# Learning What a Bacterial SET Domain-Containing Protein Wants from a Minibinder

The target is a SET domain-containing protein from bacteria: MSTADVESRPSPIAGLGLFAKREFAPGERIAPYSGPTTSEPPLESSPGGKVYALEITPGRWLDGSSADNPSRHANHACQPNAELIWDEEESLAWLTALRPIDAAEEITFDYGFSLAESLFHPCACGATDCVGRIIADPLRPALRRHLRFSRPRD

The starting binder design: QVFLPRMRSALSPAVADFFRARQMLEEALYLDGQPTEPVDVTLRGIRGRYDPREKTVEFTPGGRRRTVRFSDAELAALYASFGLEYVPR

Predicted complex (target, then binder):
Amino acid sequence: MSTADVESRPSPIAGLGLFAKREFAPGERIAPYSGPTTSEPPLESSPGGKVYALEITPGRWLDGSSADNPSRHANHACQPNAELIWDEEESLAWLTALRPIDAAEEITFDYGFSLAESLFHPCACGATDCVGRIIADPLRPALRRHLRFSRPRD
Amino acid sequence: QVFLPRMRSALSPAVADFFRARQMLEEALYLDGQPTEPVDVTLRGIRGRYDPREKTVEFTPGGRRRTVRFSDAELAALYASFGLEYVPR
């Protein structure tokens, strides 16, 4: 772990989560999200498991699966309190606060999943606009329509 | 300005346009399955149009027209992720 400001522990959202050890102001960098960049999507993802790969640009991914990534356990929320900001010079992303974060609050971001990816990834973040799946915020209305017209997958 | 992950907004305008266009294309595929005619979509208040013949998504964020062209390989991969068969023209 490379930072004293965050810790991982069991989360009511999913598995482990990332939690603030102090307050953060909006716009403040919280912790890096680090790992090698690849020209192929990482191949070791589990079906329905936690995803650590972030698409930086088309055809370029950041593989955050290493235990050296201090942010690897940050969960998705549909109304997140942080976002990832890519820093080309440092070749890593920074979790950055979108709004005030209190000590002991879980740190979350929008995973940016596609409609197809959402079908394998339930969401229990508790947000009022959550539709029960991990989905990029702009695509949530389309997913809601899809779920109305299709049988949910188990 | 917290509507999209800032990682996407800190990228070049062309990369940001591509990701937005791909999301519009995903919505179009859910609306019409395998469209043969242009499909209009709206993504967070921005209107866009997928043209399967031209292989483009056009949209006008803030009054400026953007057009993103997709390759056959990009379309085939995206269609396959929805269980659809892409037939190149």
């Amino acid at each position: 772990m490379s930072t004293a400001d965050v810790e991982s522990r069991p989360s009511p959202i999913a598995g482990l989560g990332l939690f603030a050890k102090r307050e953060f102001a909006p716009g403040e960098r919280i912790a890096p999200y680090s790992g090698p960049t690849t020209s192929e999507p990482p191949l070791e993802s589990s079906p329905g498991g936690k995803v650590y790969a972030l698409e930086i640009t088309p055809g370029r991914w950041l593989d955050g699966s290493s235990a050296d990534n201090p942010s690897r356990h940050a969960n998705h929320a549909c109304q997140p309190n942080a976002e990832l900001i890519w820093d080309e010079e440092e070749s890593l992303a920074w979790l950055t606060a979108l709004r005030p974060i209190d000590a002991a609050e879980e740190i979350t971001f929008d995973y940016g999943f596609s409609l197809a990816e959402s079908l394998f990834h339930p969401c229990a973040c508790g947000a009022t606009d959550c539709v029960g799946r991990i989905i990029a915020d702009p695509l949530r209305p389309a997913l809601r329509r899809h779920l109305r017209f299709s049988r949910p997958r188990d | 300005q917290v509507f999209l992950p800032r990682m996407r907004s800190a990228l070049s305008p062309a990369v940001a346009d591509f990701f937005r266009a791909r999301q519009m294309l995903e919505e179009a595929l859910y609306l019409d399955g395998q469209p043969t005619e242009p499909v209009d979509v709206t993504l967070r208040g921005i209107r866009g149009r997928y043209d399967p013949r031209e292989k483009t998504v056009e949209f006008t964020p803030g009054g400026r027209r953007r057009t993103v062209r997709f390759s056959d390989a990009e379309l085939a991969a995206l269609y396959a992720s929805f269980g659809l068969e892409y037939v190149p023209r």

Every structure and every binding effect described here is computed, not measured at the bench.

## S81A

Say whether S81A raises binding. It doesn't; the prediction is that it lowers it. S81 sits on the binder's second helix, where it only grazes the target's A116. Alanine removes the serine's hydroxyl, and the model no longer settles on a clear placement for the binder. So slight a contact doesn't explain the decline, and the cause stays open. The starting design remains the best design so far.

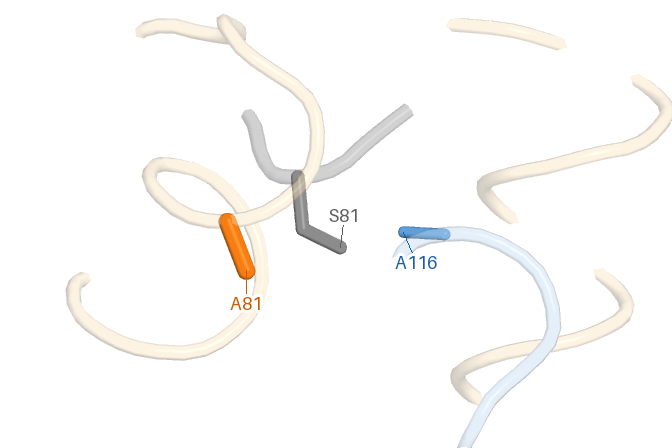
S81A on the binder's second helix, with the old side chain in gray, the new one in orange and the target's A116 in blue. Dashes in these pictures mark polar contacts in a single prediction; the text follows the consensus of the predictions, so the two can differ.

## E27D

So if I introduce E27D, does predicted binding go down? Yes, it drops. E27, on the binder's first helix, rests against the target's A142 and forms a salt bridge with the target's R145. Aspartate keeps the negative charge on a shorter side chain, and no trustworthy placement comes out of the model. A likely reason is lost reach: the charge is still there, but less able to get to R145. E27D is not carried forward, and E27 stays.

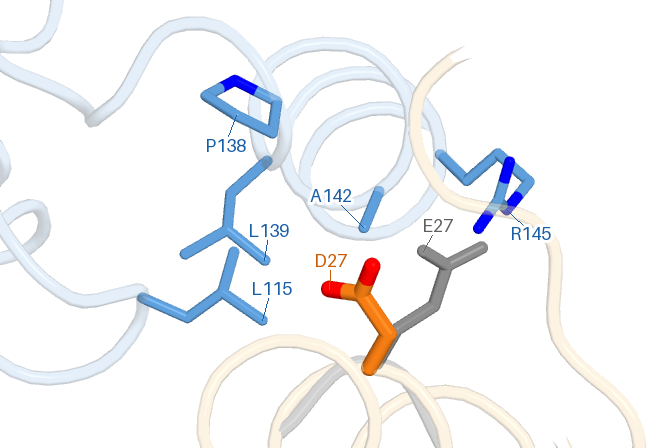
E27D laid onto the earlier design's pose, with the target's L115, P138, L139, A142 and R145.

## R44H

Does the R44H variant bind the target less well than the best design so far? Yes, less well, according to the prediction. R44 lies in a loop of the binder, against the target's D137 and P138, and it pairs its positive charge with D137. Histidine is shorter and usually carries little or no charge, so it is probably a poorer partner for that aspartate. The model finds no dependable pose for the variant, and R44 is kept.

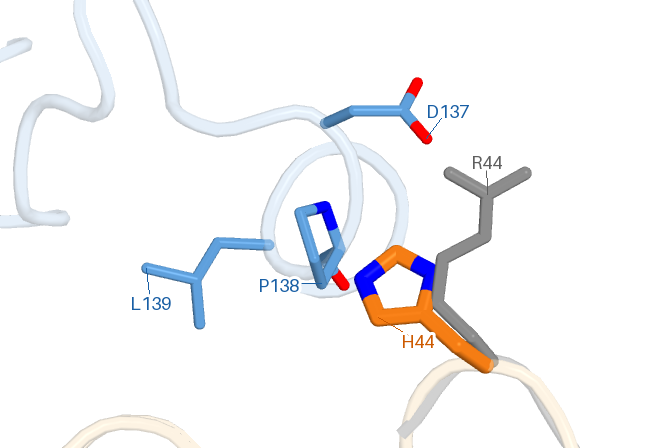
R44H laid onto the earlier design's pose, with the target's D137, P138 and L139.

## E26M

True or false: E26M makes the binder a weaker binder of the target. True, it is predicted to become weaker. On the binder's first helix, the side chain of E26 lies against the target's S114 and hydrogen-bonds to the backbone of the target's L115. Methionine is of similar length but has no charge and is a poor hydrogen-bonding group, so the loss of that bond is a plausible cause. The variant has no well-defined placement, and E26 stays.

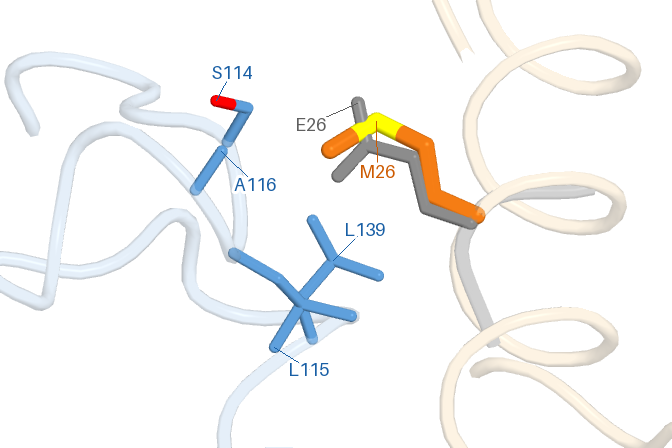
E26M laid onto the earlier design's pose, with the target's S114, L115, A116 and L139.

## Y30R

Is there any binding benefit from Y30R? None is predicted; it's a liability. Y30, also on the binder's first helix, sits against the target's L115 and H146. Arginine swaps a flat aromatic ring for a long, charged chain, which probably suits the greasy L115 poorly. Once again the model can't place the binder with confidence, and Y30 remains in the best design so far.

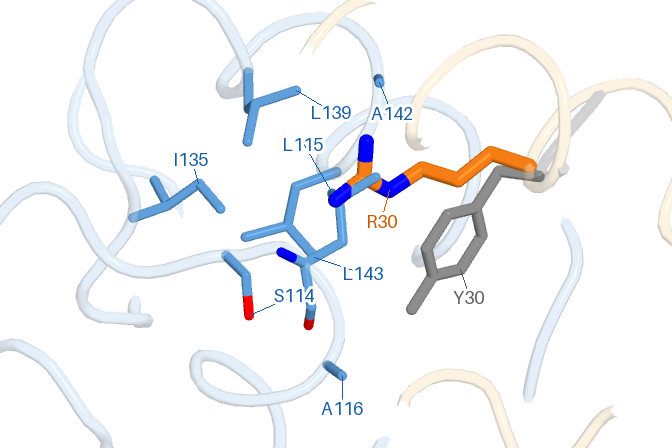
Y30R laid onto the earlier design's pose, with the target's S114, L115, A116, I135, L139, A142 and L143.

## E27V

Describe the predicted binding consequence of the E27V variant. Improvement, and a large one. This step returns to position 27, where E27 touches the target's A142 and bridges to R145. V27 gives up the salt bridge but keeps the contact with A142. Elsewhere, the binder's Q23 gains contact with the target's P138, while V15 loses P58.

The likely reason is that an uncharged, greasy side chain suits A142 better than an acid does, by more than the salt bridge was worth. That also fits E27D, which kept the charge and fared worse. E27V becomes the best design so far.

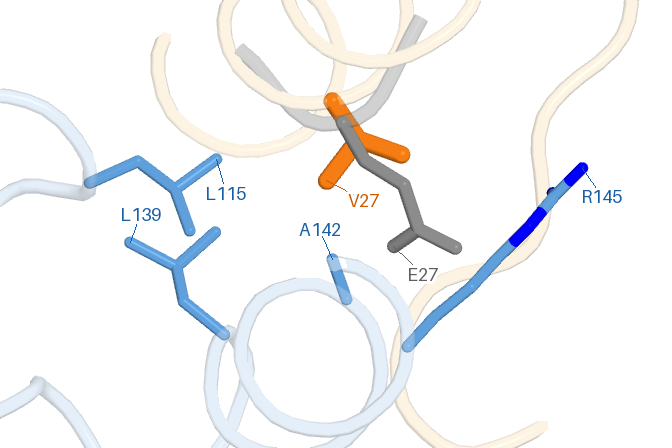
E27V on the binder's first helix, with the target's L115, L139, A142 and R145.

## R20K

Say whether R20K raises binding. It doesn't; predicted binding is flat. R20 is on the binder's first helix but has no steady contact with the target, and neither does K20. The substitution also keeps the positive charge, so little changes where it is made. Small contacts appear elsewhere, from the binder's V15 to the target's P58 and from Y30 to L143, without a visible gain. The best design so far keeps R20.

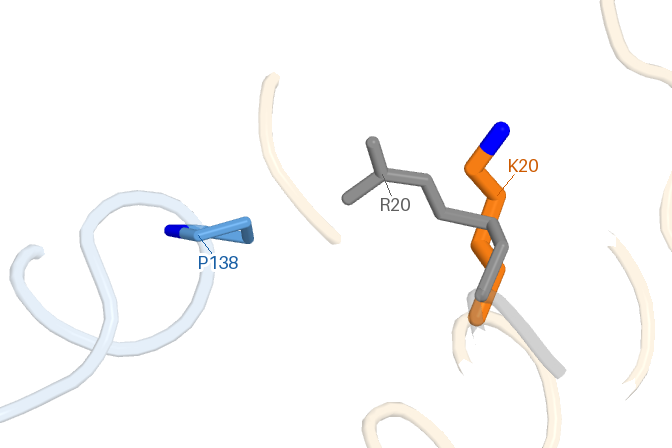
R20K on the binder's first helix, with the target's P138.

## Q23I

So if I introduce Q23I, does predicted binding go down? Yes, it drops, and by a lot. Q23 is on the binder's first helix, against the target's P138 and L139. Isoleucine is greasy, as those two neighbours are, so it might look like a natural fit, yet the model finds no reliable pose. The listed contacts don't explain so large a fall. The sensible reading is simply that glutamine is favored over isoleucine here, and Q23 stays.

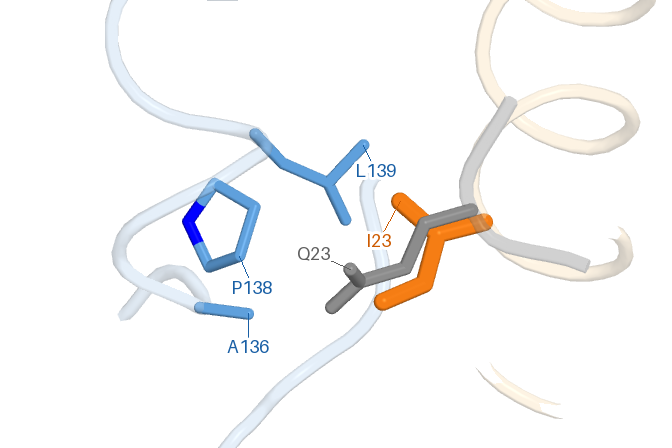
Q23I on the binder's first helix, with the target's A136, P138 and L139.

## P5L

Does the P5L variant bind the target less well than the best design so far? No, it is predicted to bind better. P5 is in the binder's first strand, touching the target's L54 and Y111. L5 keeps both and adds Y52, A53, F109 and F113, along with backbone-to-backbone hydrogen bonds to A53 and E55. Nearby, Q1 and F3 each gain a backbone bond to the target's V51, F3 also reaches K50, and M7 loses A93.

Proline's ring makes it a poor strand residue, so leucine probably lets the strand pair more fully while offering a greasy side chain. P5L is carried forward, joining E27V.

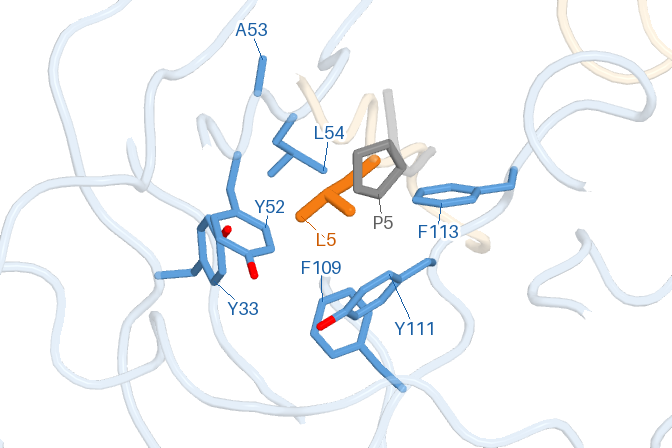
P5L on the binder's first strand, with the target's Y33, Y52, A53, L54, F109, Y111 and F113.

## Q1E

True or false: Q1E makes the binder a weaker binder of the target. False; its predicted binding barely shifts. Q1 opens the binder's first strand and holds the target through its backbone, which hydrogen-bonds to E44 and to the backbones of G49 and V51. E1 keeps all of these. Since the backbone does the work, changing the side chain probably matters little. The binder's F82 also picks up the target's A116, with no clear effect. Q1 stays.

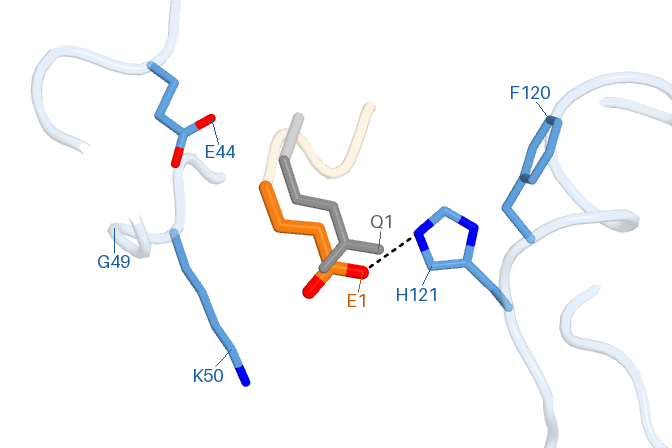
Q1E at the start of the binder's first strand, with the target's E44, G49, K50, F120 and H121.

## F3L

Is there any binding benefit from F3L? None; the prediction is a large loss. F3, in the binder's first strand, lies against the target's K50, Y52, F113 and H121, and its backbone bonds to V51 and A53. L3 keeps H121 and gains E117, but loses the other side-chain contacts and both backbone bonds. Q1 loses its bond to V51 as well, and L4 loses E117. Leucine is smaller and has no aromatic ring, so it probably fills the space beside Y52 and F113 less well. F3 is retained.

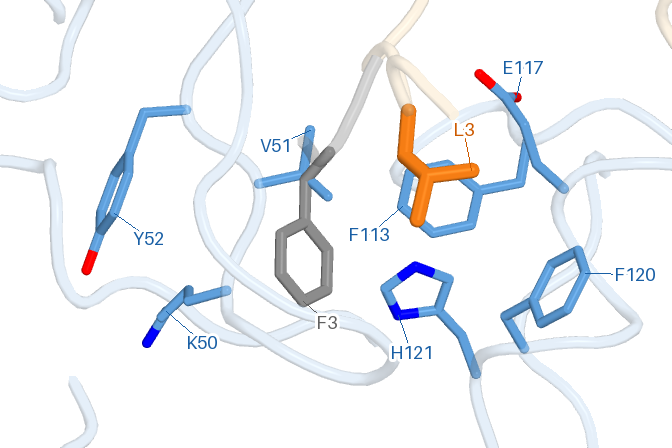
F3L on the binder's first strand, with the target's K50, V51, Y52, F113, E117, F120 and H121.

## L5F

Describe the predicted binding consequence of the L5F variant. None. L5 already touches the target's Y52, A53, L54, F109, Y111 and F113, with backbone bonds to A53 and E55. F5 keeps the whole set and adds Y33, while L4 next door loses E117. Both side chains are greasy and fill this site, which probably explains the near tie. L5 stays in the best design so far.

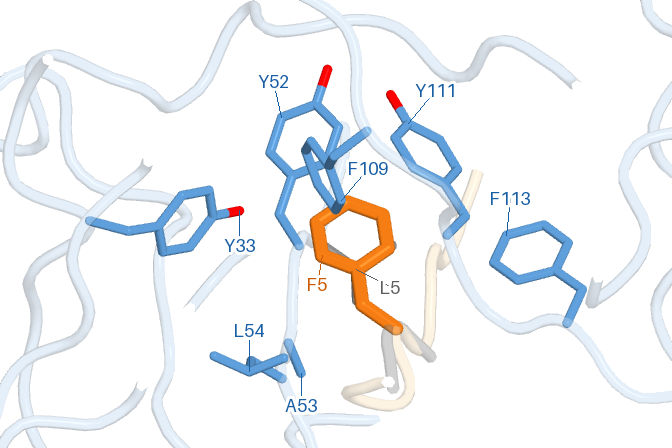
L5F on the binder's first strand, with the target's Y33, Y52, A53, L54, F109, Y111 and F113.

## V15E

Say whether V15E raises binding. It doesn't; it is predicted to lower it greatly. V15 is on the binder's first helix, against the target's T57 and P58. Glutamate is longer and charged, and nothing in the listed contacts offers its charge a partner, so the likely problem is an acid placed where a compact, greasy residue fits. The model gives no credible placement, and V15 is kept.

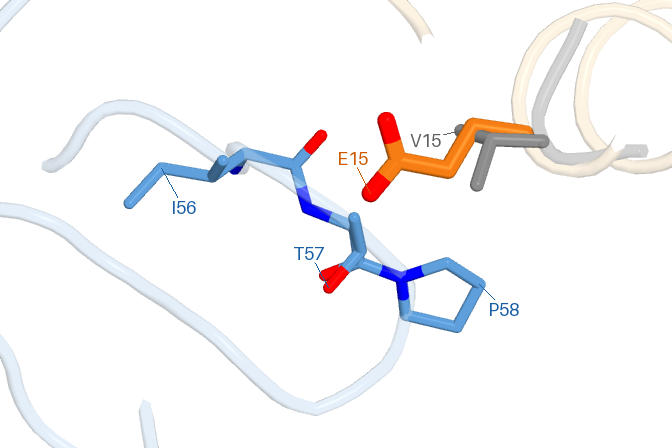
V15E laid onto the earlier design's pose, with the target's I56, T57 and P58.

## Y30F

So if I introduce Y30F, does predicted binding go down? No, it goes up. Y30 touches the target's L115 and H146 and hydrogen-bonds to H146. F30 loses that bond but keeps both neighbours and adds L143. Elsewhere, the binder's F82 gains the target's A116, and the binder's R6 loses a salt bridge with the target's E55.

Phenylalanine is tyrosine without the hydroxyl, so a plausible reason is that a purely greasy ring suits L115 and L143 better. Y30R, which gave up the ring for a charge, went the other way. Y30F is carried forward with E27V and P5L.

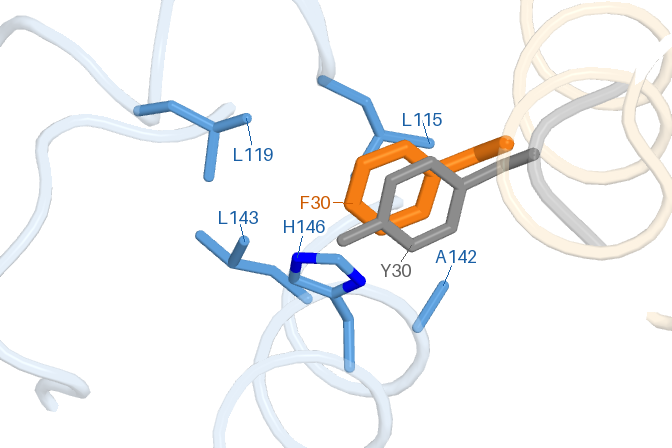
Y30F on the binder's first helix, with the target's L115, L119, A142, L143 and H146.

## L5W

Does the L5W variant bind the target less well than the best design so far? Yes, less well, by prediction. L5 touches the target's Y33, Y52, A53, L54, F109 and Y111 and pairs its backbone with A53 and E55. W5 does none of this, only brushing E55 and D110, and the whole binder shifts. The binder's R8 gains I85 and F19 gains I56, but F3 loses V51 and H121, and L4 loses W61. Tryptophan is probably too bulky for a site that takes leucine or phenylalanine. L5 stays.

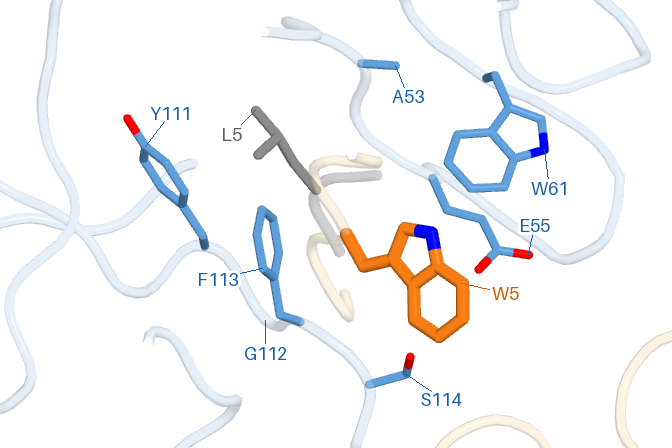
L5W on the binder's first strand, with the target's A53, E55, W61, Y111, G112, F113 and S114.

## The design that comes out best

The overall best is the Y30F design, which carries E27V, P5L and Y30F together. It is predicted to bind far better than the starting design, and its modelled interface is confident: QVFLLRMRSALSPAVADFFRARQMLEVALFLDGQPTEPVDVTLRGIRGRYDPREKTVEFTPGGRRRTVRFSDAELAALYASFGLEYVPR

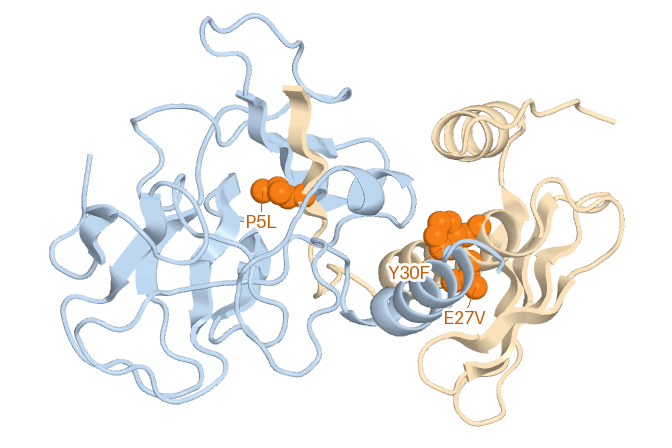
The whole final complex, with the target in pale blue, the binder in pale orange and the side chains that differ from the start as orange spheres.

## What this target wants from a binder

The predictions favor a binder that grips in two places. The first is a strand that pairs, backbone to backbone, with the target's G49, V51, A53, E55 and Y111. Within it, position 3 wants phenylalanine rather than leucine. Position 5 wants a greasy side chain of moderate size: leucine and phenylalanine do equally well, while proline and tryptophan fare worse. Position 1 accepts glutamine or glutamate, since its backbone makes the contacts.

The second is the binder's first helix. Greasy residues are favored at position 15, against T57 and P58; at 27, against A142; and at 30, where an aromatic ring without a hydroxyl does best beside L115, L143 and H146. Polar groups still matter on this helix: glutamate at 26 bonds to the backbone of L115, and glutamine at 23 beats isoleucine for reasons the contacts leave unclear. Beyond the helix, arginine at 44 pairs with D137.

What to avoid is charge against the greasy patches, as at 15 and 30, and the loss of a polar partner, as at 26 and 44. A salt bridge is not always worth keeping, though: at 27, valine is predicted to do far better without one. Position 20, which has no steady contact, tolerates lysine or arginine. At 81, serine is favored over alanine, although its role is unexplained.